Researcher: This site on acyl carrier protein sets greasy side chains among acidic ones, so a binder has to cover nonpolar surface while accommodating the negative charges around it. Our binder is a nanobody, and each chain is numbered sequentially as shown.

The target sequence: MATFDDVKAVVAEQLSIDADAVKMESKIIEDLGADSLDVVELIMALEEKFEVEIPDSDAEKLIKIEDVVNYIDNLKK

The starting nanobody: QLQLVESGGGLVQAGGSMRLSCAASRNIRRLDVGWHRQAPGKQRELVAKIARDGIDYADSVKGRFTISRDNTKNTVYLQMNSLKVEDTAVYYCAAEIVFIHVTYWGQGTQVTVSS

Modelled complex:
């Protein structure tokens, strides 16, 4: 789906990893190797890419890539 | 990983003004950034905090201190006016990632207010 492809590209760039390593079930910290500041910068990059604002209360729930994809898709509805 | 470097401290006469700077090594626009101080023999206390949604001041500094942020320089400032001897302390910059509960601290800068 288009949202996942966009999210995958942002994540791969921010974390300097192969886009093919990014799966819907991937946990951002545990599986993709992000630290706390990486997560903050990833959130900012996602806000910029999708032109949205992500409150801290929502950001804390974004553990897996699928959480991000679902979050963004729900904003588009 | 996030480094915070305070500057601008020193000696100032009571009634004077001083501006502290806190330069961050990474983008801080999404973080809660604040100033704390610790006087000799006292516990560290919050002085001022700037977040995405607001600014808080300790009652003891309201009207005298102003916190501001320059996101293009990744820097937070504390403008201190009408300084009192009781403002003498080491001032620490702190940056908090609220949704992960992580706080980063600077090394501190001494502010001494002489009568």
């Amino acid at each position: 789906m288009a949202t996942f492809d966009d999210v995958k590209a942002v994540v791969a760039e921010q974390l300097s990893i192969d886009a093919d390593a990014v799966k819907m079930e991937s946990k951002i910290i545990e599986d993709l190797g992000a630290d706390s500041l990486d997560v903050v910068e990833l959130i900012m990059a996602l806000e910029e890419k999708f032109e949205v604002e992500i409150p801290d209360s929502d950001a804390e729930k974004l553990i897996k890539i699928e959480d991000v994809v679902n979050y963004i898709d729900n904003l588009k509805k | 990983q996030l480094q915070l470097v305070e500057s601008g401290g020193g000696l100032v006469q009571a009634g004077g003004s001083m501006r502290l700077s806190c330069a961050a090594s990474r983008n801080i626009r999404r973080l809660d950034v604040g100033w704390h101080r610790q006087a000799p023999g006292k516990q560290r206390e919050l002085v001022a905090k700037i977040a995405r949604d607001g600014i808080d001041y300790a009652d003891s500094v309201k009207g005298r201190f102003t916190i501001s942020r320059d996101n293009t320089k990744n820097t937070v400032y504390l403008q201190m006016n009408s300084l009192k001897v009781e403002d003498t302390a080491v001032y620490y910059c702190a940056a908090e990632i609220v949704f992960i509960h992580v706080t980063y601290w600077g090394q501190g800068t001494q502010v001494t207010v002489s009568s």

Modeller: All structures and outcomes here are computed, with no measured affinity behind them. The nanobody's binding loops, CDR1 to CDR3, meet a mostly helical surface, where target L37, V39, V40, I43 and M44 lie among glutamates and aspartates.

Researcher: The first step is R26N in the binder's CDR1. The arginine rests against target L37 and forms salt bridges with D38 and E41. What happens?

Modeller: Predicted affinity is higher, so R26N is carried forward. Asparagine keeps the contact with target L37 and hydrogen-bonds to E41, though binder Y104 leaves L37. A short polar side chain may be less costly to hold in place than a flexible arginine.

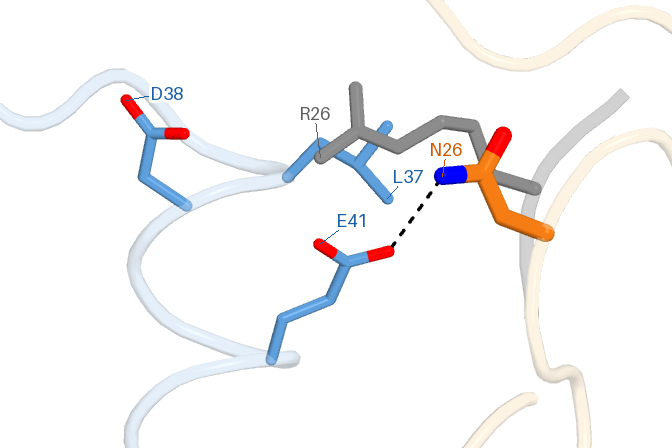
R26N with target L37, D38 and E41, showing the old side chain in gray, the new in orange and target residues in blue. Only one of the repeated predictions is pictured each time, with dashes for its possible hydrogen bonds; a bond that most other predictions lack is treated as absent in the text.

Researcher: What about R52Y in CDR2, where arginine now pairs with target E53 and D56?

Modeller: It lowers predicted affinity against the best design so far, and arginine stays. Tyrosine finds no lasting contact, so the lost charge pairing is the likely cost.

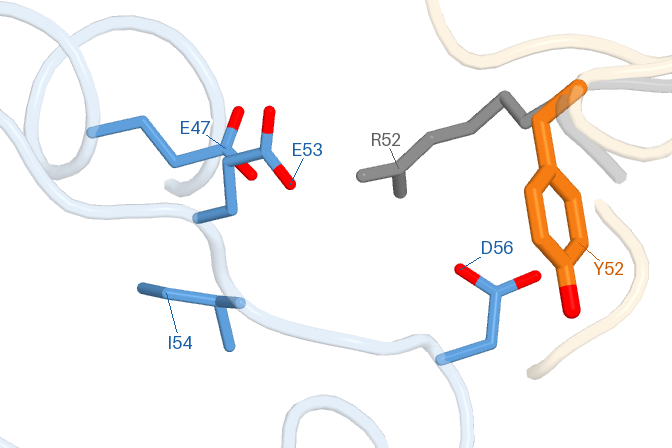
R52Y with target E47, E53, I54 and D56.

Researcher: In CDR3, F99 lies against target V39, V40, D56, A59 and E60. How does F99A fare?

Modeller: Predicted affinity is lower. Alanine only grazes target E60, while binder R52 loses target E53 and binder I100 loses target V39. A methyl group probably cannot span the surface that the ring covers.

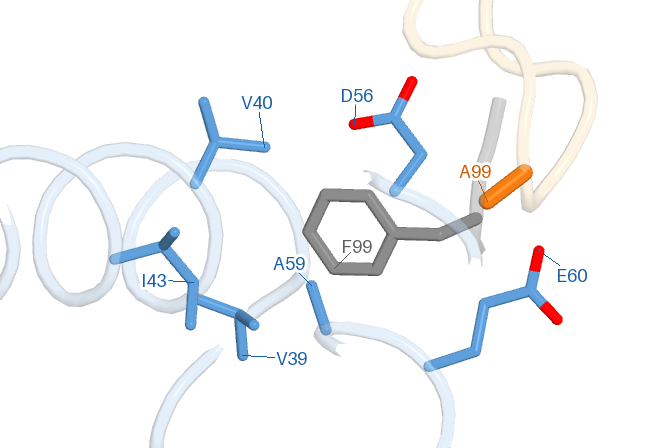
F99A with target V39, V40, I43, D56, A59 and E60.

Researcher: R29 in CDR1 touches target M44, hydrogen-bonds to its backbone and forms a salt bridge with E47. What does R29L do?

Modeller: It comes out lower in predicted affinity. The nanobody cannot be placed reliably, so there are no new contacts to read, though losing the charge beside target E47 is a plausible cause.

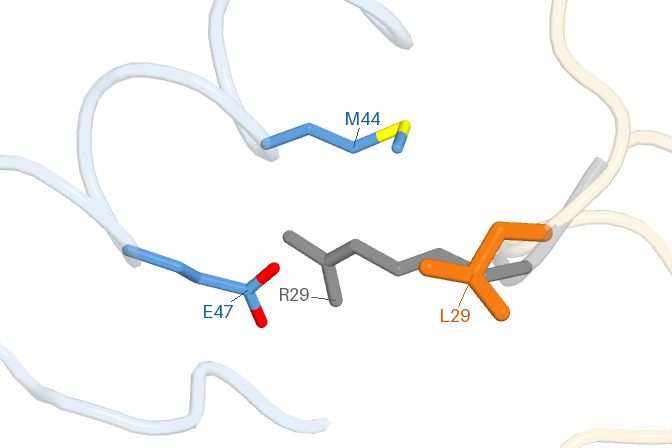
R29L with target M44 and E47.

Researcher: And I100L in CDR3, where isoleucine sits against target S36 and V39?

Modeller: Predicted affinity is higher, and I100L joins R26N in the best design so far. Leucine touches the same residues, while binder R52 loses its bridge to target E53. The contacts don't explain the gain; leucine's different branching may simply fit better.

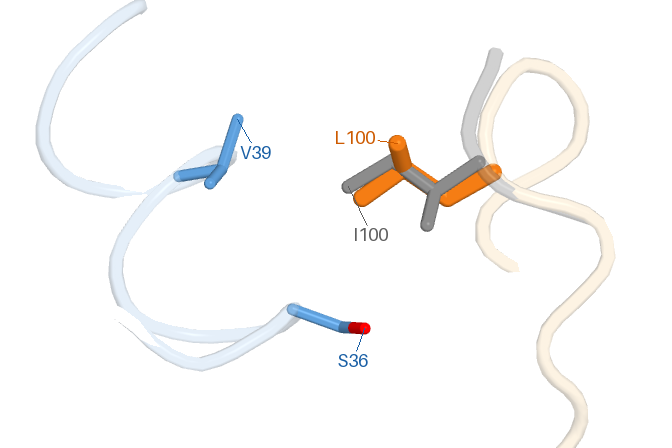
I100L with target S36 and V39.

Researcher: In that design, binder R29 still meets target M44 and pairs with E47. How about R29V?

Modeller: The result is lower predicted affinity. Valine makes no consistent contact, and binder N26 slips off target L37. Short and uncharged, valine seems unable to take over either of arginine's roles.

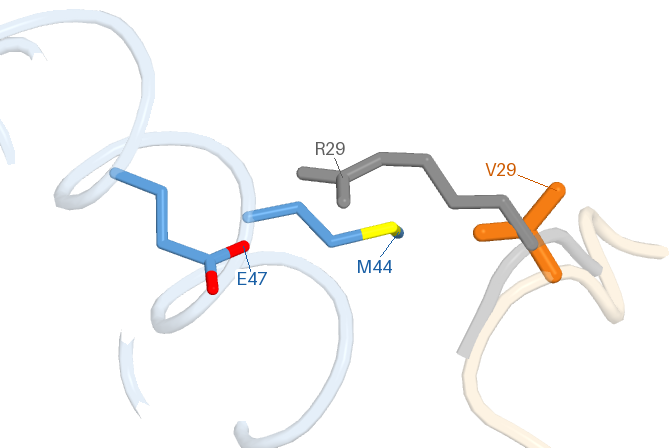
R29V with target M44 and E47.

Researcher: R29Y puts a ring with a hydroxyl in place of that arginine, beside target M44 and E47. What follows?

Modeller: Predicted affinity is lower. Tyrosine only brushes target M44, and binder N26 loses target L37. Binder R52 picks up target E47, but that apparently does not make up for the original salt bridge and packing.

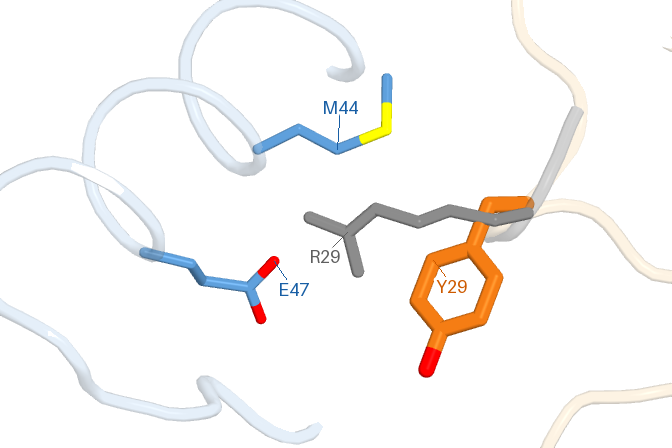
R29Y with target M44 and E47.

Researcher: And R29F, a plain aromatic ring where arginine meets target M44 and E47?

Modeller: This too has lower predicted affinity, so R29 stays. Phenylalanine holds no stable contact, while binder R52 shifts from target D56 to E47 and E53. Together, these substitutions suggest that position 29 needs reach and positive charge more than hydrophobic bulk.

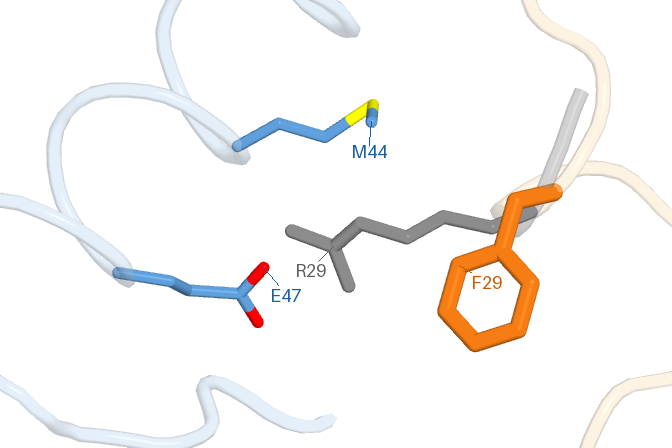
R29F with target M44 and E47.

Researcher: Its CDR1 neighbour R30 lies across target V40, I43 and M44, pairs with E47 and D56, and hydrogen-bonds to the I54 backbone. What comes of R30H?

Modeller: Predicted affinity is far lower, and no dependable bound arrangement emerges. Histidine's rigid, mostly neutral ring may be a poor stand-in for both arginine's carbon chain and its charged tip.

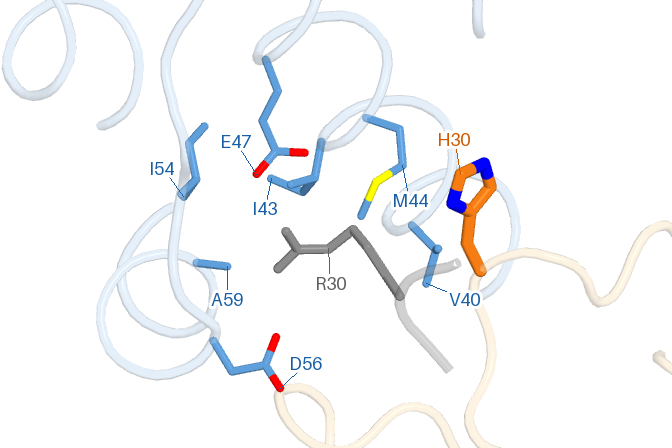
R30H with target V40, I43, M44, E47, I54, D56 and A59.

Researcher: What about R30S, replacing the same arginine over target V40, I43, M44 and the nearby acids?

Modeller: Serine also gives much lower predicted affinity, with the nanobody's placement uncertain. A small polar side chain would presumably leave that nonpolar patch uncovered.

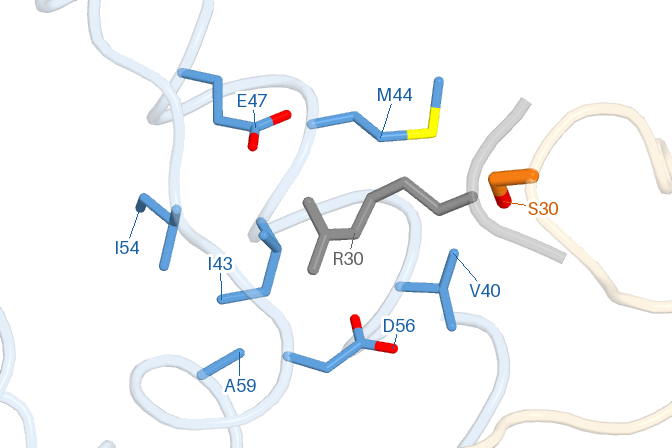
R30S with target V40, I43, M44, E47, I54, D56 and A59.

Researcher: Binder N26 touches target L37 and hydrogen-bonds to E41. How does N26F compare?

Modeller: Its predicted affinity is lower. Phenylalanine still meets target L37 but cannot make the hydrogen bond, and binder R29 loses its bridge to target E47. Those polar losses probably outweigh anything the ring adds.

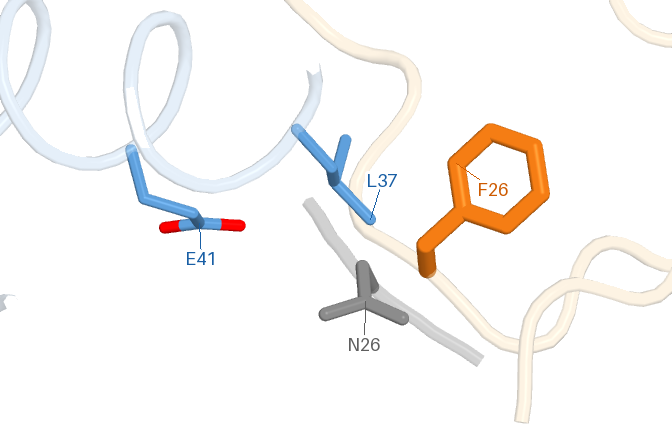
N26F with target L37 and E41.

Researcher: In CDR3, I97 rests on target S36 and V40. What is the effect of I97Y?

Modeller: Far lower predicted affinity. Tyrosine keeps target V40 but not S36, and binder F99 comes away from target V39 and V40. The larger side chain may crowd the loop out of its fit.

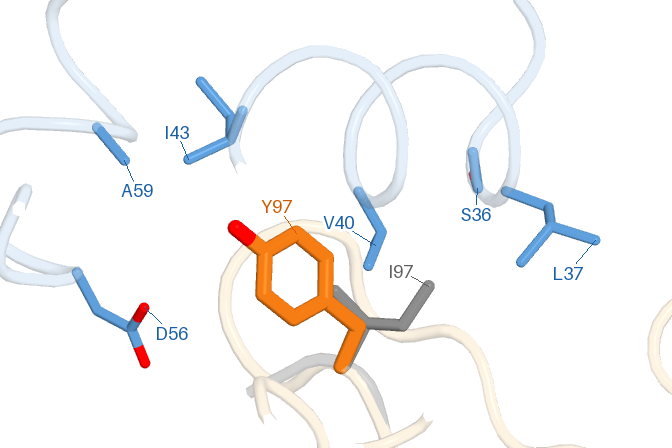
I97Y with target S36, L37, V40, I43, D56 and A59.

Researcher: N26V swaps the asparagine at target L37 and E41 for something of similar size. Where does that step lead?

Modeller: To lower predicted affinity. Valine retains target L37 without the bond to E41, and binder L31 loses target V40. Size alone seems insufficient to replace the amide.

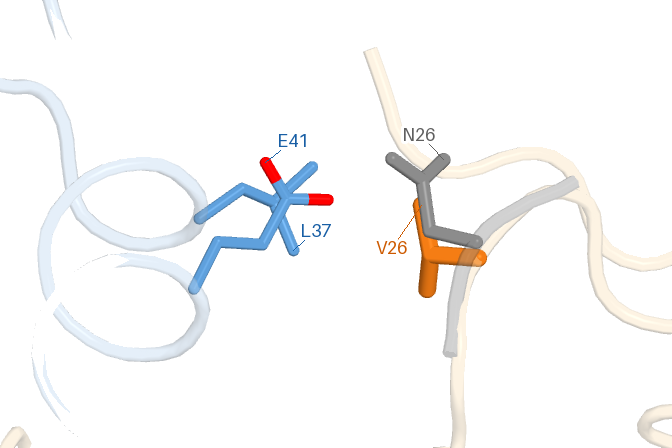
N26V with target L37 and E41.

Researcher: Consider R30K, where arginine covers target V40, I43 and M44 and bonds to E47, D56 and the I54 backbone.

Modeller: Predicted affinity is essentially unchanged, and the substitution is not kept. Lysine preserves those contacts except the bridge to target D56, and also lies against E47. That suggests the D56 bridge is dispensable when a carbon chain still covers the patch.

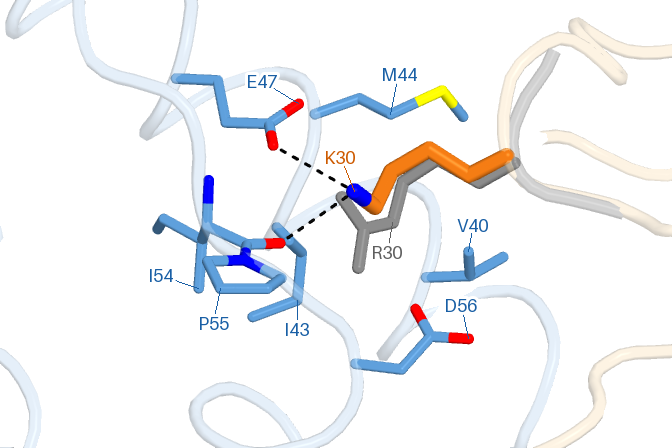
R30K with target V40, I43, M44, E47, I54, P55 and D56.

Researcher: N26Q lengthens the side chain at target L37 and E41 by one carbon. What happens?

Modeller: Predicted affinity is much lower. Glutamine makes only glancing contact with either residue. The amide's exact placement may matter, although these local changes hardly explain so large a drop.

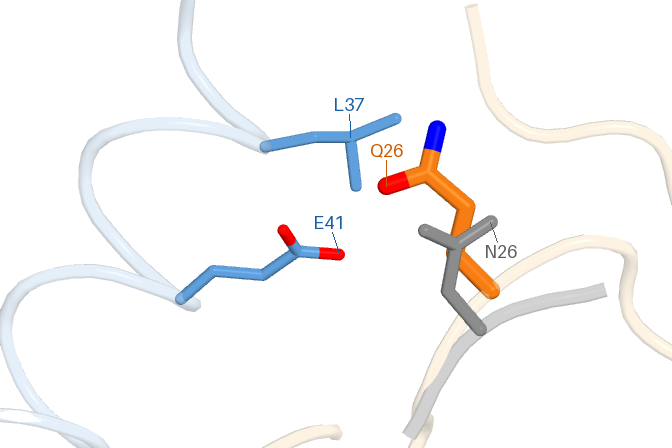
N26Q with target L37 and E41.

Researcher: R30I puts a branched hydrocarbon where arginine meets target V40, I43, M44, E47, I54 and D56. How does it do?

Modeller: Predicted affinity is far higher, making this the best design so far. Isoleucine keeps target V40, I43 and M44 and gives up the polar bonds, while binder R52 moves from target D56 to E47 and E53. The gain comes even though binder N26 loses target L37 and E41, and binder D32 now sits near the like-charged target D56. Given histidine, serine and lysine, I infer that this position mainly needs aliphatic packing, which isoleucine supplies without burying a charge.

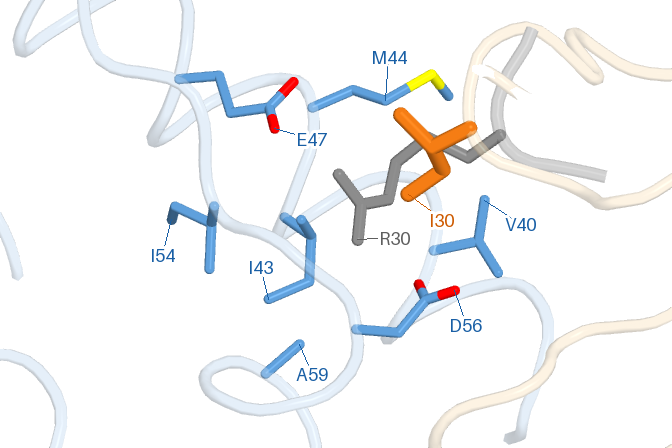
R30I with target V40, I43, M44, E47, I54, D56 and A59.

Researcher: Next door in CDR1, L31 touches target V40. What about L31F?

Modeller: That substitution leaves predicted affinity far lower. Phenylalanine still meets target V40, and binder N26 regains target E41, but binder I97, V98 and F99 lose target S36, D56 and V39, respectively. The extra bulk probably displaces CDR3.

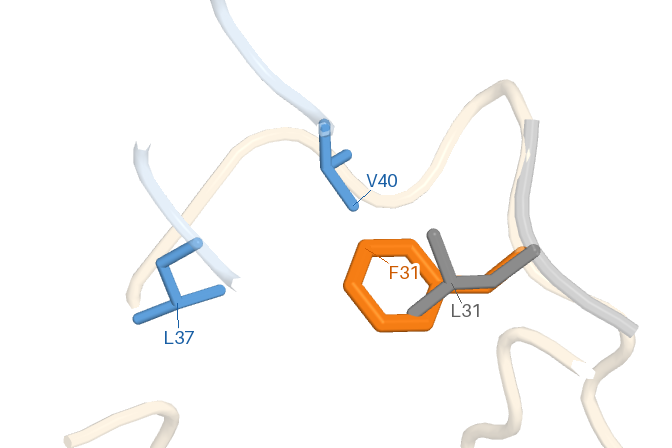
L31F with target L37 and V40.

Researcher: Binder R52 now pairs with target E47 and E53 and hydrogen-bonds to the I54 backbone. What does R52L give?

Modeller: Much lower predicted affinity, with no trustworthy placement of the nanobody. Leucine's side chain can make none of those bonds. As with tyrosine, the likely problem is removing a positive charge from an acidic region.

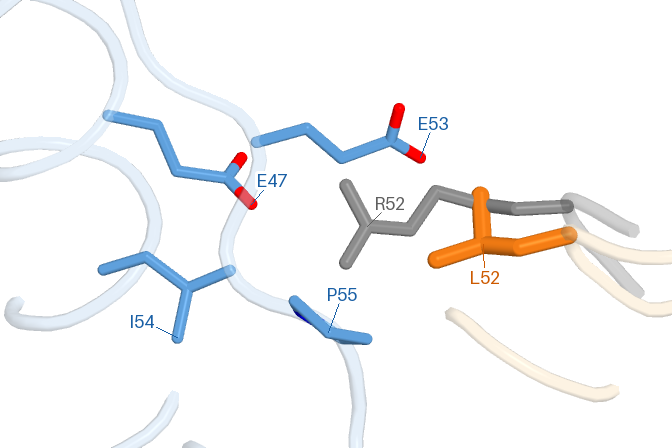
R52L, laid onto the earlier design's pose, with target E47, E53, I54 and P55.

Researcher: Which design is best overall?

Modeller: The one carrying R26N, R30I and I100L. Its predicted affinity is far higher than the starting nanobody's, and its interface is modelled with confidence.

Its sequence: QLQLVESGGGLVQAGGSMRLSCAASNNIRILDVGWHRQAPGKQRELVAKIARDGIDYADSVKGRFTISRDNTKNTVYLQMNSLKVEDTAVYYCAAEIVFLHVTYWGQGTQVTVSS

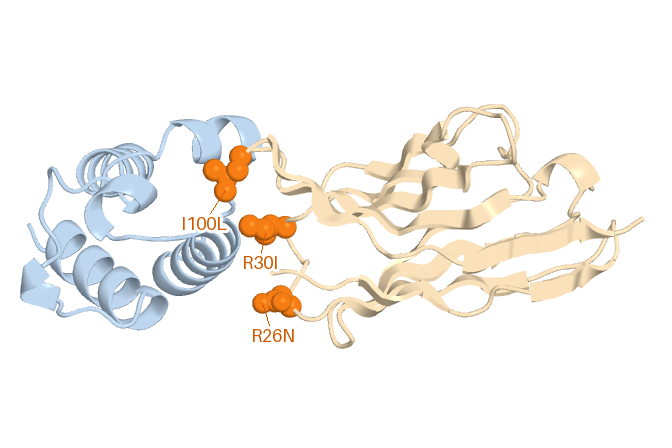
The whole final complex, with the target pale blue, the binder pale orange and the side chains changed by R26N, R30I and I100L as orange spheres.

Researcher: So what does this target want from a binder?

Modeller: The predictions favor a closely fitted nonpolar centre with positive charges beside it. Binder I30 supplies aliphatic packing over target V40, I43 and M44, supported by binder L31 and I97 on target V40. The ring of binder F99 stretches from target V39 and I43 to D56, A59 and E60, and leucine is preferred to isoleucine at binder position 100, against target S36 and V39.

For the acids, they favor arginine at binder position 29, facing target E47, and at 52, facing target E47 and E53. Asparagine is the preferred residue tried at binder position 26, though those comparisons precede R30I and its contacts are absent from the final interface.

They argue against uncharged replacements at binder positions 29 and 52, serine or histidine at 30, shrinking 99 to alanine, and aromatic bulk at 31 or 97. Acidic as the target is, predicted affinity is highest with hydrocarbon over its greasy patch and positive charge directed at the neighbouring acids.